Student: The target is a DUF7249 family protein from Burkholderia ubonensis, possibly a single domain of it: MTTPTMQTVAYKRGYLHYSTVGDATSIRAQNECGESKEFSSERAAKEWLNRYNGHKNWTHWNVSLYLNNEYNLYQLCLEALKQNRNNPARAARGLIAGGWLPARTPDGAKYSHAAVEAALRDMVEG

The starting binder is an antibody Fv, numbered sequentially along each chain: VH: EVQLQQSGAELVRPGALVKLSCKASGFTLTDYTIHWVKQRPEQGLEWIGRIIVRLDSIIYDPKFQGKASITADTSSNTAYLQLSSLTSEDTAVYYCARYPSLDPDQDEQYWGQGTSVTVSS VL: DIQMTQSPASLSVSVGETVTITCRASENIDDDLAWYQQKQGKSPQLLVYAASDLADGVPSRFSGSGSGTQYSLKINSLQSEDFGNYYCQHTYNSYPWTFGGGTKLEIK

In silico complex, binder last:
Amino acid sequence: MTTPTMQTVAYKRGYLHYSTVGDATSIRAQNECGESKEFSSERAAKEWLNRYNGHKNWTHWNVSLYLNNEYNLYQLCLEALKQNRNNPARAARGLIAGGWLPARTPDGAKYSHAAVEAALRDMVEG
Amino acid sequence: EVQLQQSGAELVRPGALVKLSCKASGFTLTDYTIHWVKQRPEQGLEWIGRIIVRLDSIIYDPKFQGKASITADTSSNTAYLQLSSLTSEDTAVYYCARYPSLDPDQDEQYWGQGTSVTVSS
Amino acid sequence: DIQMTQSPASLSVSVGETVTITCRASENIDDDLAWYQQKQGKSPQLLVYAASDLADGVPSRFSGSGSGTQYSLKINSLQSEDFGNYYCQHTYNSYPWTFGGGTKLEIK
């Protein structure tokens, strides 16, 4: 008859969702792109969130940086999401299929479908 | 009705410069990307580049860098392709095309009728 | 540059037959592939985008398939109005957006 104790803590640009039942604690790390992963140790969860500031890899981090911080790219992303009913996968396809993006960020990261979609998903999710 | 009306055929000398126009009607250029394509009779289609009209942002195929200049005039709703230092290799039909907006399920590509450029010594 | 290798270069078939045209990209293009039909003296017309999505007004006898580096355009029950040239083009986020060499489809 043990009710889980739930706690969410911000860590870097993501979250750690703790669930404690009796002596057992499970941790769900959630990055800013909305991806999550279960861990049995806080250290492993924090290490996962520390990679590329909560992003999947360097490319995802770098694409997110430019899409969120370059005014014209950010506005294009918002318009793409609007035209696609806030569906990140569809909006990423639209941005790429129409030739709306350069091939690479100024730092050399490819604007791949996966990286663009991940950045757009973060813009939709709060 | 959506249309891209291209300028008429050009007969020009080597070394000259030509500016081709692509006038849009039924839509506003600033909401789209405009692409230019070259077609020599036996070499098929070649992508030259594209302009994001509202940003005045242009990407060229490197092989056309320095040869082609893509511009747009939003007040006349017209896109332009300028070709410089013409040679016989520039003899071709040149198309402008409107690619879809930001909705990937929009299949509203529209092509102009093409402009024939003949470079003759 | 991503090279697009299109085959066959020409094909002669009878009305009612099924035709398959292939296009191979030199690297993965994530289904960013378009197919065009061009009739003599006319501008290209989009048939398929995103590898498998039919453009509006294109008859259902046309279909696109493939993934990664290998793509195909299939025409079932070929009609006399289907003759002409066919081109693939990648629209992957790597410029230039190269075309395949083309396929001339002739009706026997």

Where is the site?

Tutor: It covers helical target residues from N72 to G98, loop residues G99 to A103 and K110 to S112, and H113. Every structure and binding effect here is predicted, and none is measured.

Student: What does heavy L102D do? This CDR-H3 leucine rests against target E79, A80, L95 and W100, and its backbone hydrogen-bonds to N84.

Tutor: The design falls far behind in the prediction, with no reliable pose. Aspartate probably pays heavily for bringing a negative charge into a largely nonpolar pocket beside E79.

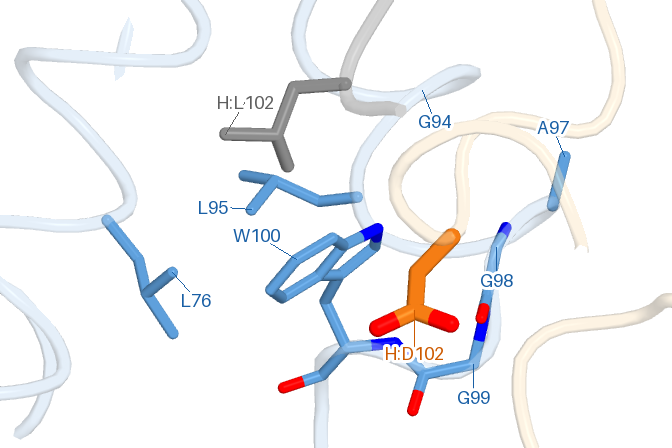
Heavy L102D laid onto the earlier pose near target L76, L95 and W100, with the old side chain gray, the new one orange and target residues blue. Throughout, dashed lines are the polar contacts of just the one model drawn; the discussion ignores those that don't recur across predictions.

Student: And heavy R54M, in CDR-H2? The arginine grazes target L76, E79 and W100.

Tutor: It scores below the parent sequence. Methionine still brushes L76 and W100 but loses E79, which suggests that a positive charge is useful near that glutamate.

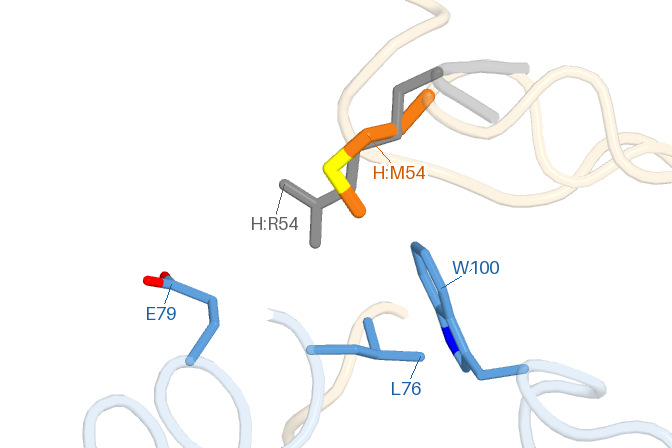
Heavy R54M with target L76, E79 and W100.

Student: Heavy Y99, in CDR-H3, only skims target A97 and G98. How does Y99V fare?

Tutor: Far below the parent sequence, and no pose is dependable. Such light contacts don't explain the drop; perhaps the ring supports the loop's shape.

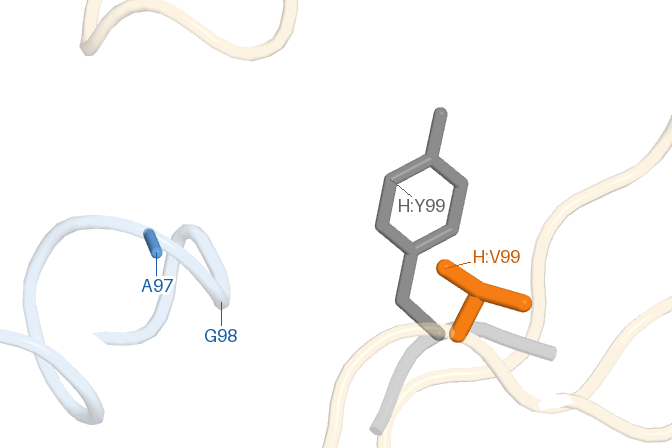
Heavy Y99V with target A97 and G98.

Student: What about light Y92H, in CDR-L3, where tyrosine brushes target H113?

Tutor: That comes out ahead in the prediction and becomes the parent sequence. Histidine lightly meets target I96, K110 and H113. Elsewhere, heavy R54 gains a salt bridge with target E79, while heavy P104 loses its packing against R93 and G94. The smaller ring may let the binder settle differently.

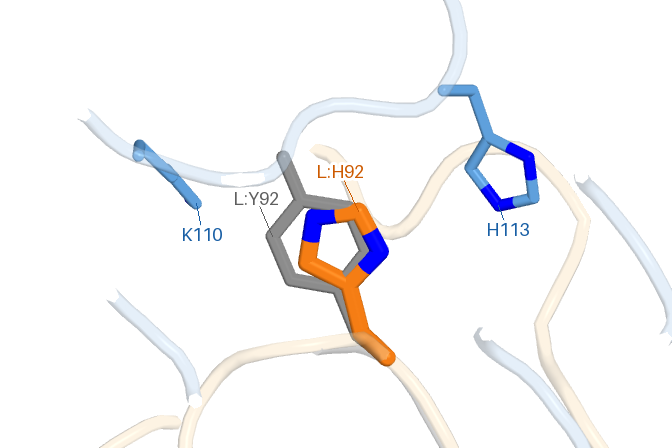
Light Y92H with target K110 and H113.

Student: Heavy D31, in CDR-H1, makes glancing contact with target W100. What happens with D31M?

Tutor: The design scores below the parent sequence. Methionine touches W100 just as faintly, so the contacts offer no explanation.

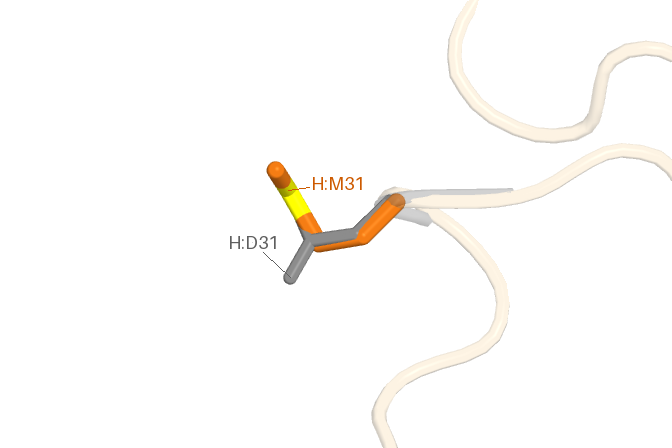
Heavy D31M, with no target residue close enough to draw.

Student: Light D30, in CDR-L1, lies against target H113. What of D30H?

Tutor: The prediction is about level, so aspartate stays. Histidine also lies against H113, and its backbone hydrogen-bonds to target R93. Neither needs an acidic side chain, which may explain the tolerance.

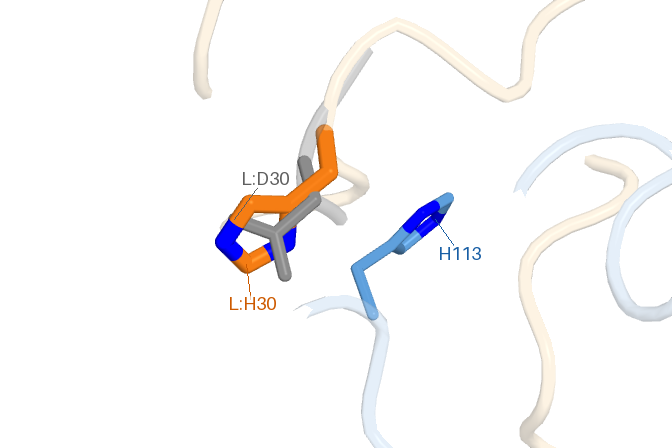
Light D30H with target H113.

Student: How about heavy R50G? This CDR-H2 arginine hydrogen-bonds to the backbone of target G99.

Tutor: It ends up far behind in the prediction, without a trustworthy pose. Glycine has no side chain to reach the target loop, so an anchor is probably lost.

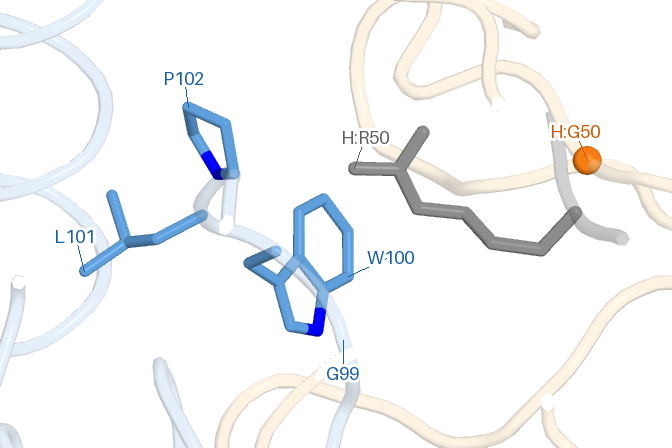
Heavy R50G with target G99, W100, L101 and P102.

Student: What does heavy L102P do to the leucine's contacts with target E79, A80, L95, W100 and N84?

Tutor: The design scores below the parent sequence. Proline keeps A80, W100 and the backbone bond to N84, but loses E79 and L95. Being nonpolar, it likely suits the pocket better than aspartate, yet is too short to fill it.

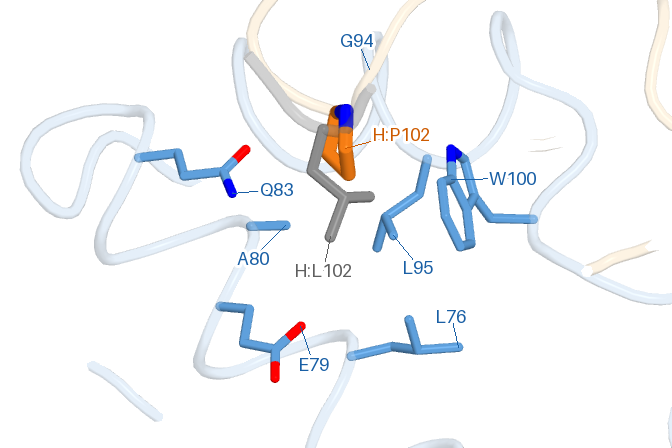
Heavy L102P with target E79, A80, L95 and W100.

Student: And heavy R50S, replacing the arginine that bonds to target G99 with a small polar residue?

Tutor: It comes out far behind in the prediction. The pose shifts, and serine lies against target W100 without the G99 bond. Heavy T33 loses its bond to target G98, and heavy R54 ends up near the like charge of target K82. As with glycine, arginine's reach seems to be what is missing.

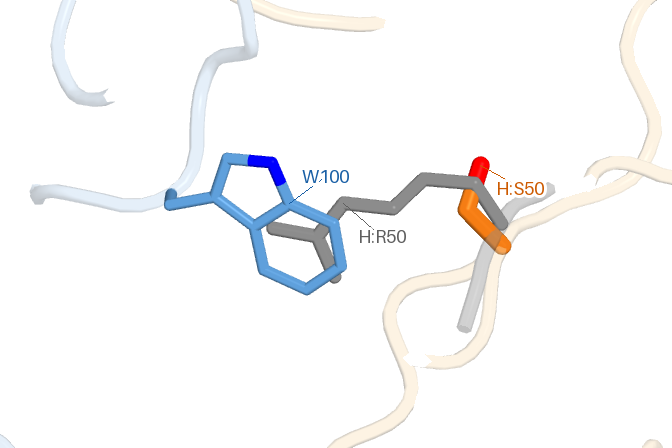
Heavy R50S with target W100, the old binder laid onto the new pose.

Student: Light D32, in CDR-L1, touches and hydrogen-bonds to target H113. What does D32Y do?

Tutor: It scores above the parent sequence and is carried forward. Tyrosine keeps a hydrogen bond to H113 and spreads over target R93, I96 and A97. Covering that helix face probably outweighs the loss of light D30's contact with H113 and heavy D103's backbone bond to target Q83.

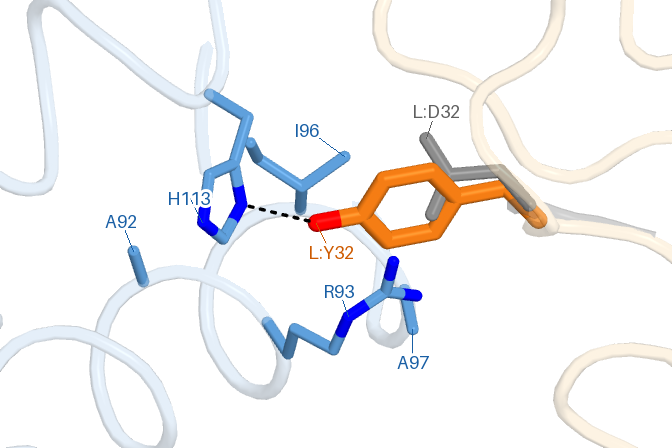
Light D32Y with target R93, I96, A97 and H113.

Student: Its neighbor light D31 grazes target R93. How does D31E compare?

Tutor: It scores about the same and isn't kept. Glutamate finds no lasting target contact, and light D30 loses its backbone bond to R93. This side chain seems peripheral.

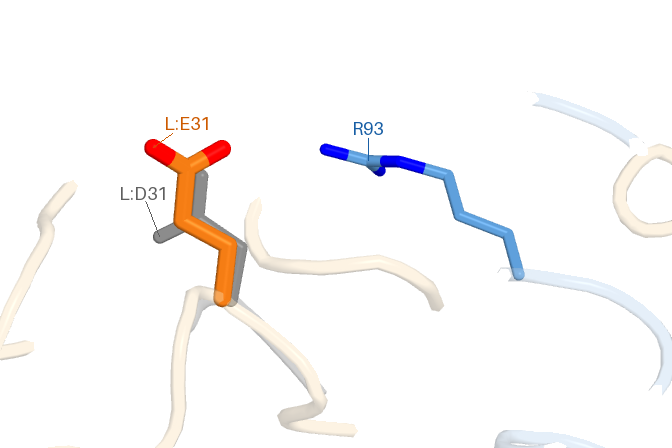
Light D31E with target R93.

Student: What about heavy S101K, in CDR-H3? Serine lightly touches target Q83, G94 and W100.

Tutor: The prediction hardly moves, so serine remains. Lysine skims the same residues, and its charge apparently finds no partner.

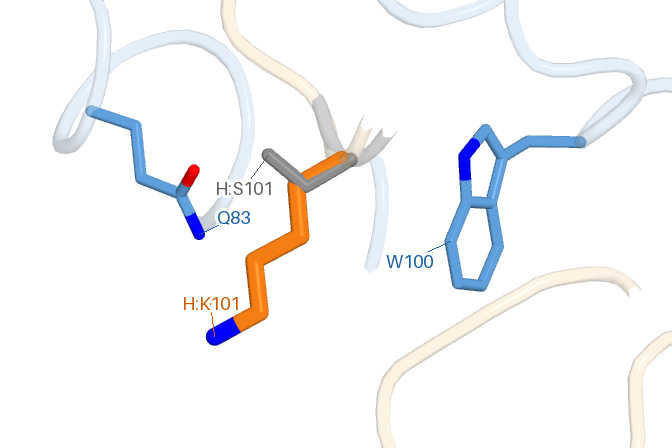
Heavy S101K with target Q83 and W100.

Student: Light N93, in CDR-L3, sits against target I96 and hydrogen-bonds to the Y111 backbone. What happens with N93S?

Tutor: This design comes out ahead in the prediction and becomes the parent sequence. Serine keeps both interactions and also nestles against Y111. Heavy R50 gains a bond to the target L101 backbone, heavy I59 meets target P102, and light E27 forms a salt bridge with target K110. The shorter side chain may allow a closer approach.

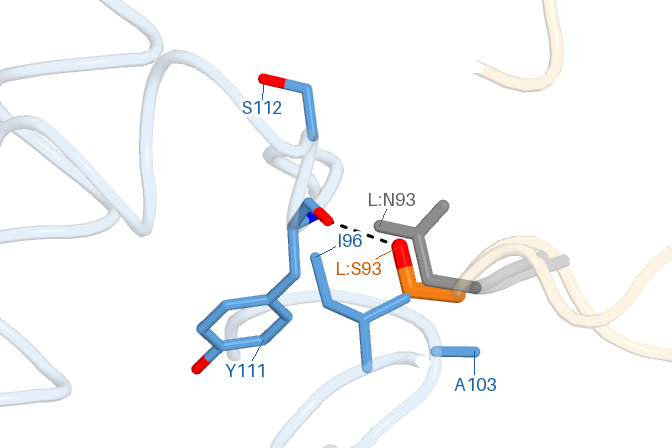
Light N93S with target I96, A103, Y111 and S112.

Student: And heavy D31R, reversing the charge of the aspartate that brushes target W100?

Tutor: It is roughly even in the prediction, and aspartate stays. Arginine only brushes W100 too, while light S93 loses contact with target I96. Negative charge seems unnecessary here, which leaves the methionine result unexplained.

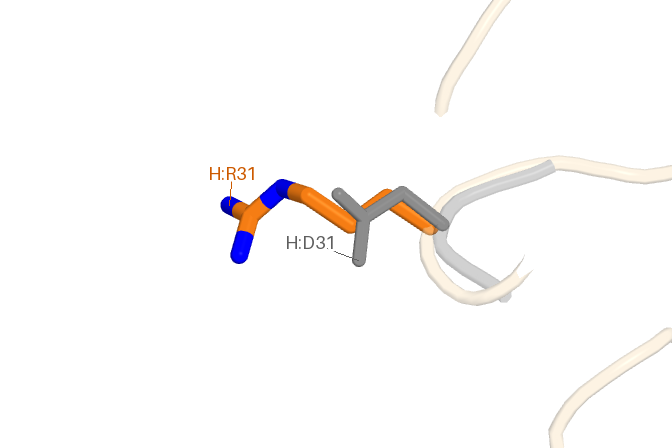
Heavy D31R, with no target residue near enough to show.

Student: Light Y32 covers target R93, I96, A97 and H113, and hydrogen-bonds to H113. What about Y32T?

Tutor: It scores far below the parent sequence. Threonine holds no stable target contact, and heavy P104 loses its packing against target R90. A hydroxyl alone appears insufficient: threonine offers neither aspartate's bond to H113 nor tyrosine's broad ring.

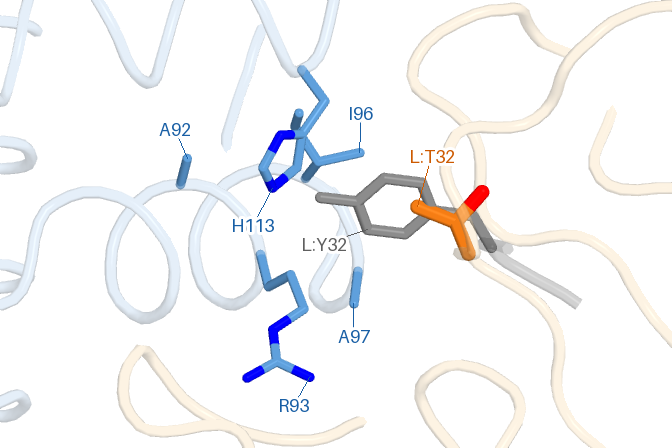
Light Y32T with target R93, I96, A97 and H113.

Student: Which design is best overall?

Tutor: The one with light D32Y/Y92H/N93S and an unchanged heavy chain. It comes out far ahead of the start in the prediction, with a confidently modelled interface: VH: EVQLQQSGAELVRPGALVKLSCKASGFTLTDYTIHWVKQRPEQGLEWIGRIIVRLDSIIYDPKFQGKASITADTSSNTAYLQLSSLTSEDTAVYYCARYPSLDPDQDEQYWGQGTSVTVSS VL: DIQMTQSPASLSVSVGETVTITCRASENIDDYLAWYQQKQGKSPQLLVYAASDLADGVPSRFSGSGSGTQYSLKINSLQSEDFGNYYCQHTHSSYPWTFGGGTKLEIK

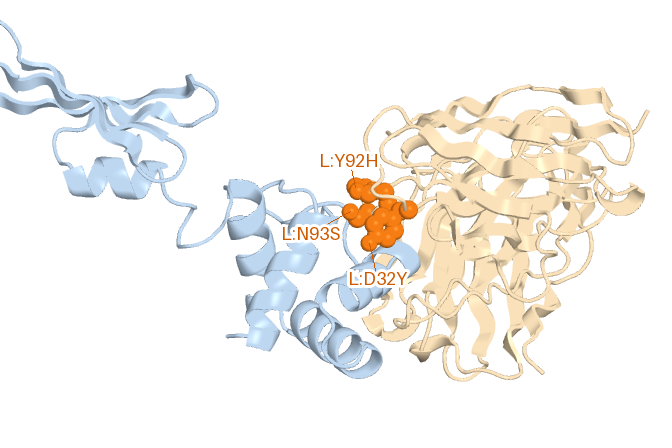
The final complex, with the target pale blue, the binder pale orange and the side chains of light D32Y/Y92H/N93S as orange spheres.

Student: So what does this target want from a binder?

Tutor: The predictions favor leucine at heavy 102 to fill the pocket by target L95 and W100, arginine at heavy 50 to reach the G99 and L101 backbone, arginine at heavy 54 near E79, and tyrosine at heavy 99. On the light chain, they favor tyrosine at 32 across the target helix, histidine at 92 and a small serine at 93.

The model also has heavy D103 and D105 pairing with target R90, and light Y95 and W97 lining the target's A97 to A103 stretch, though no mutation tests them. Light 30 and 31 and heavy 101 tolerate the substitutions tried. The predictions argue against aspartate or proline at heavy 102, methionine at heavy 31 or 54, and small side chains at heavy 50, heavy 99 or light 32.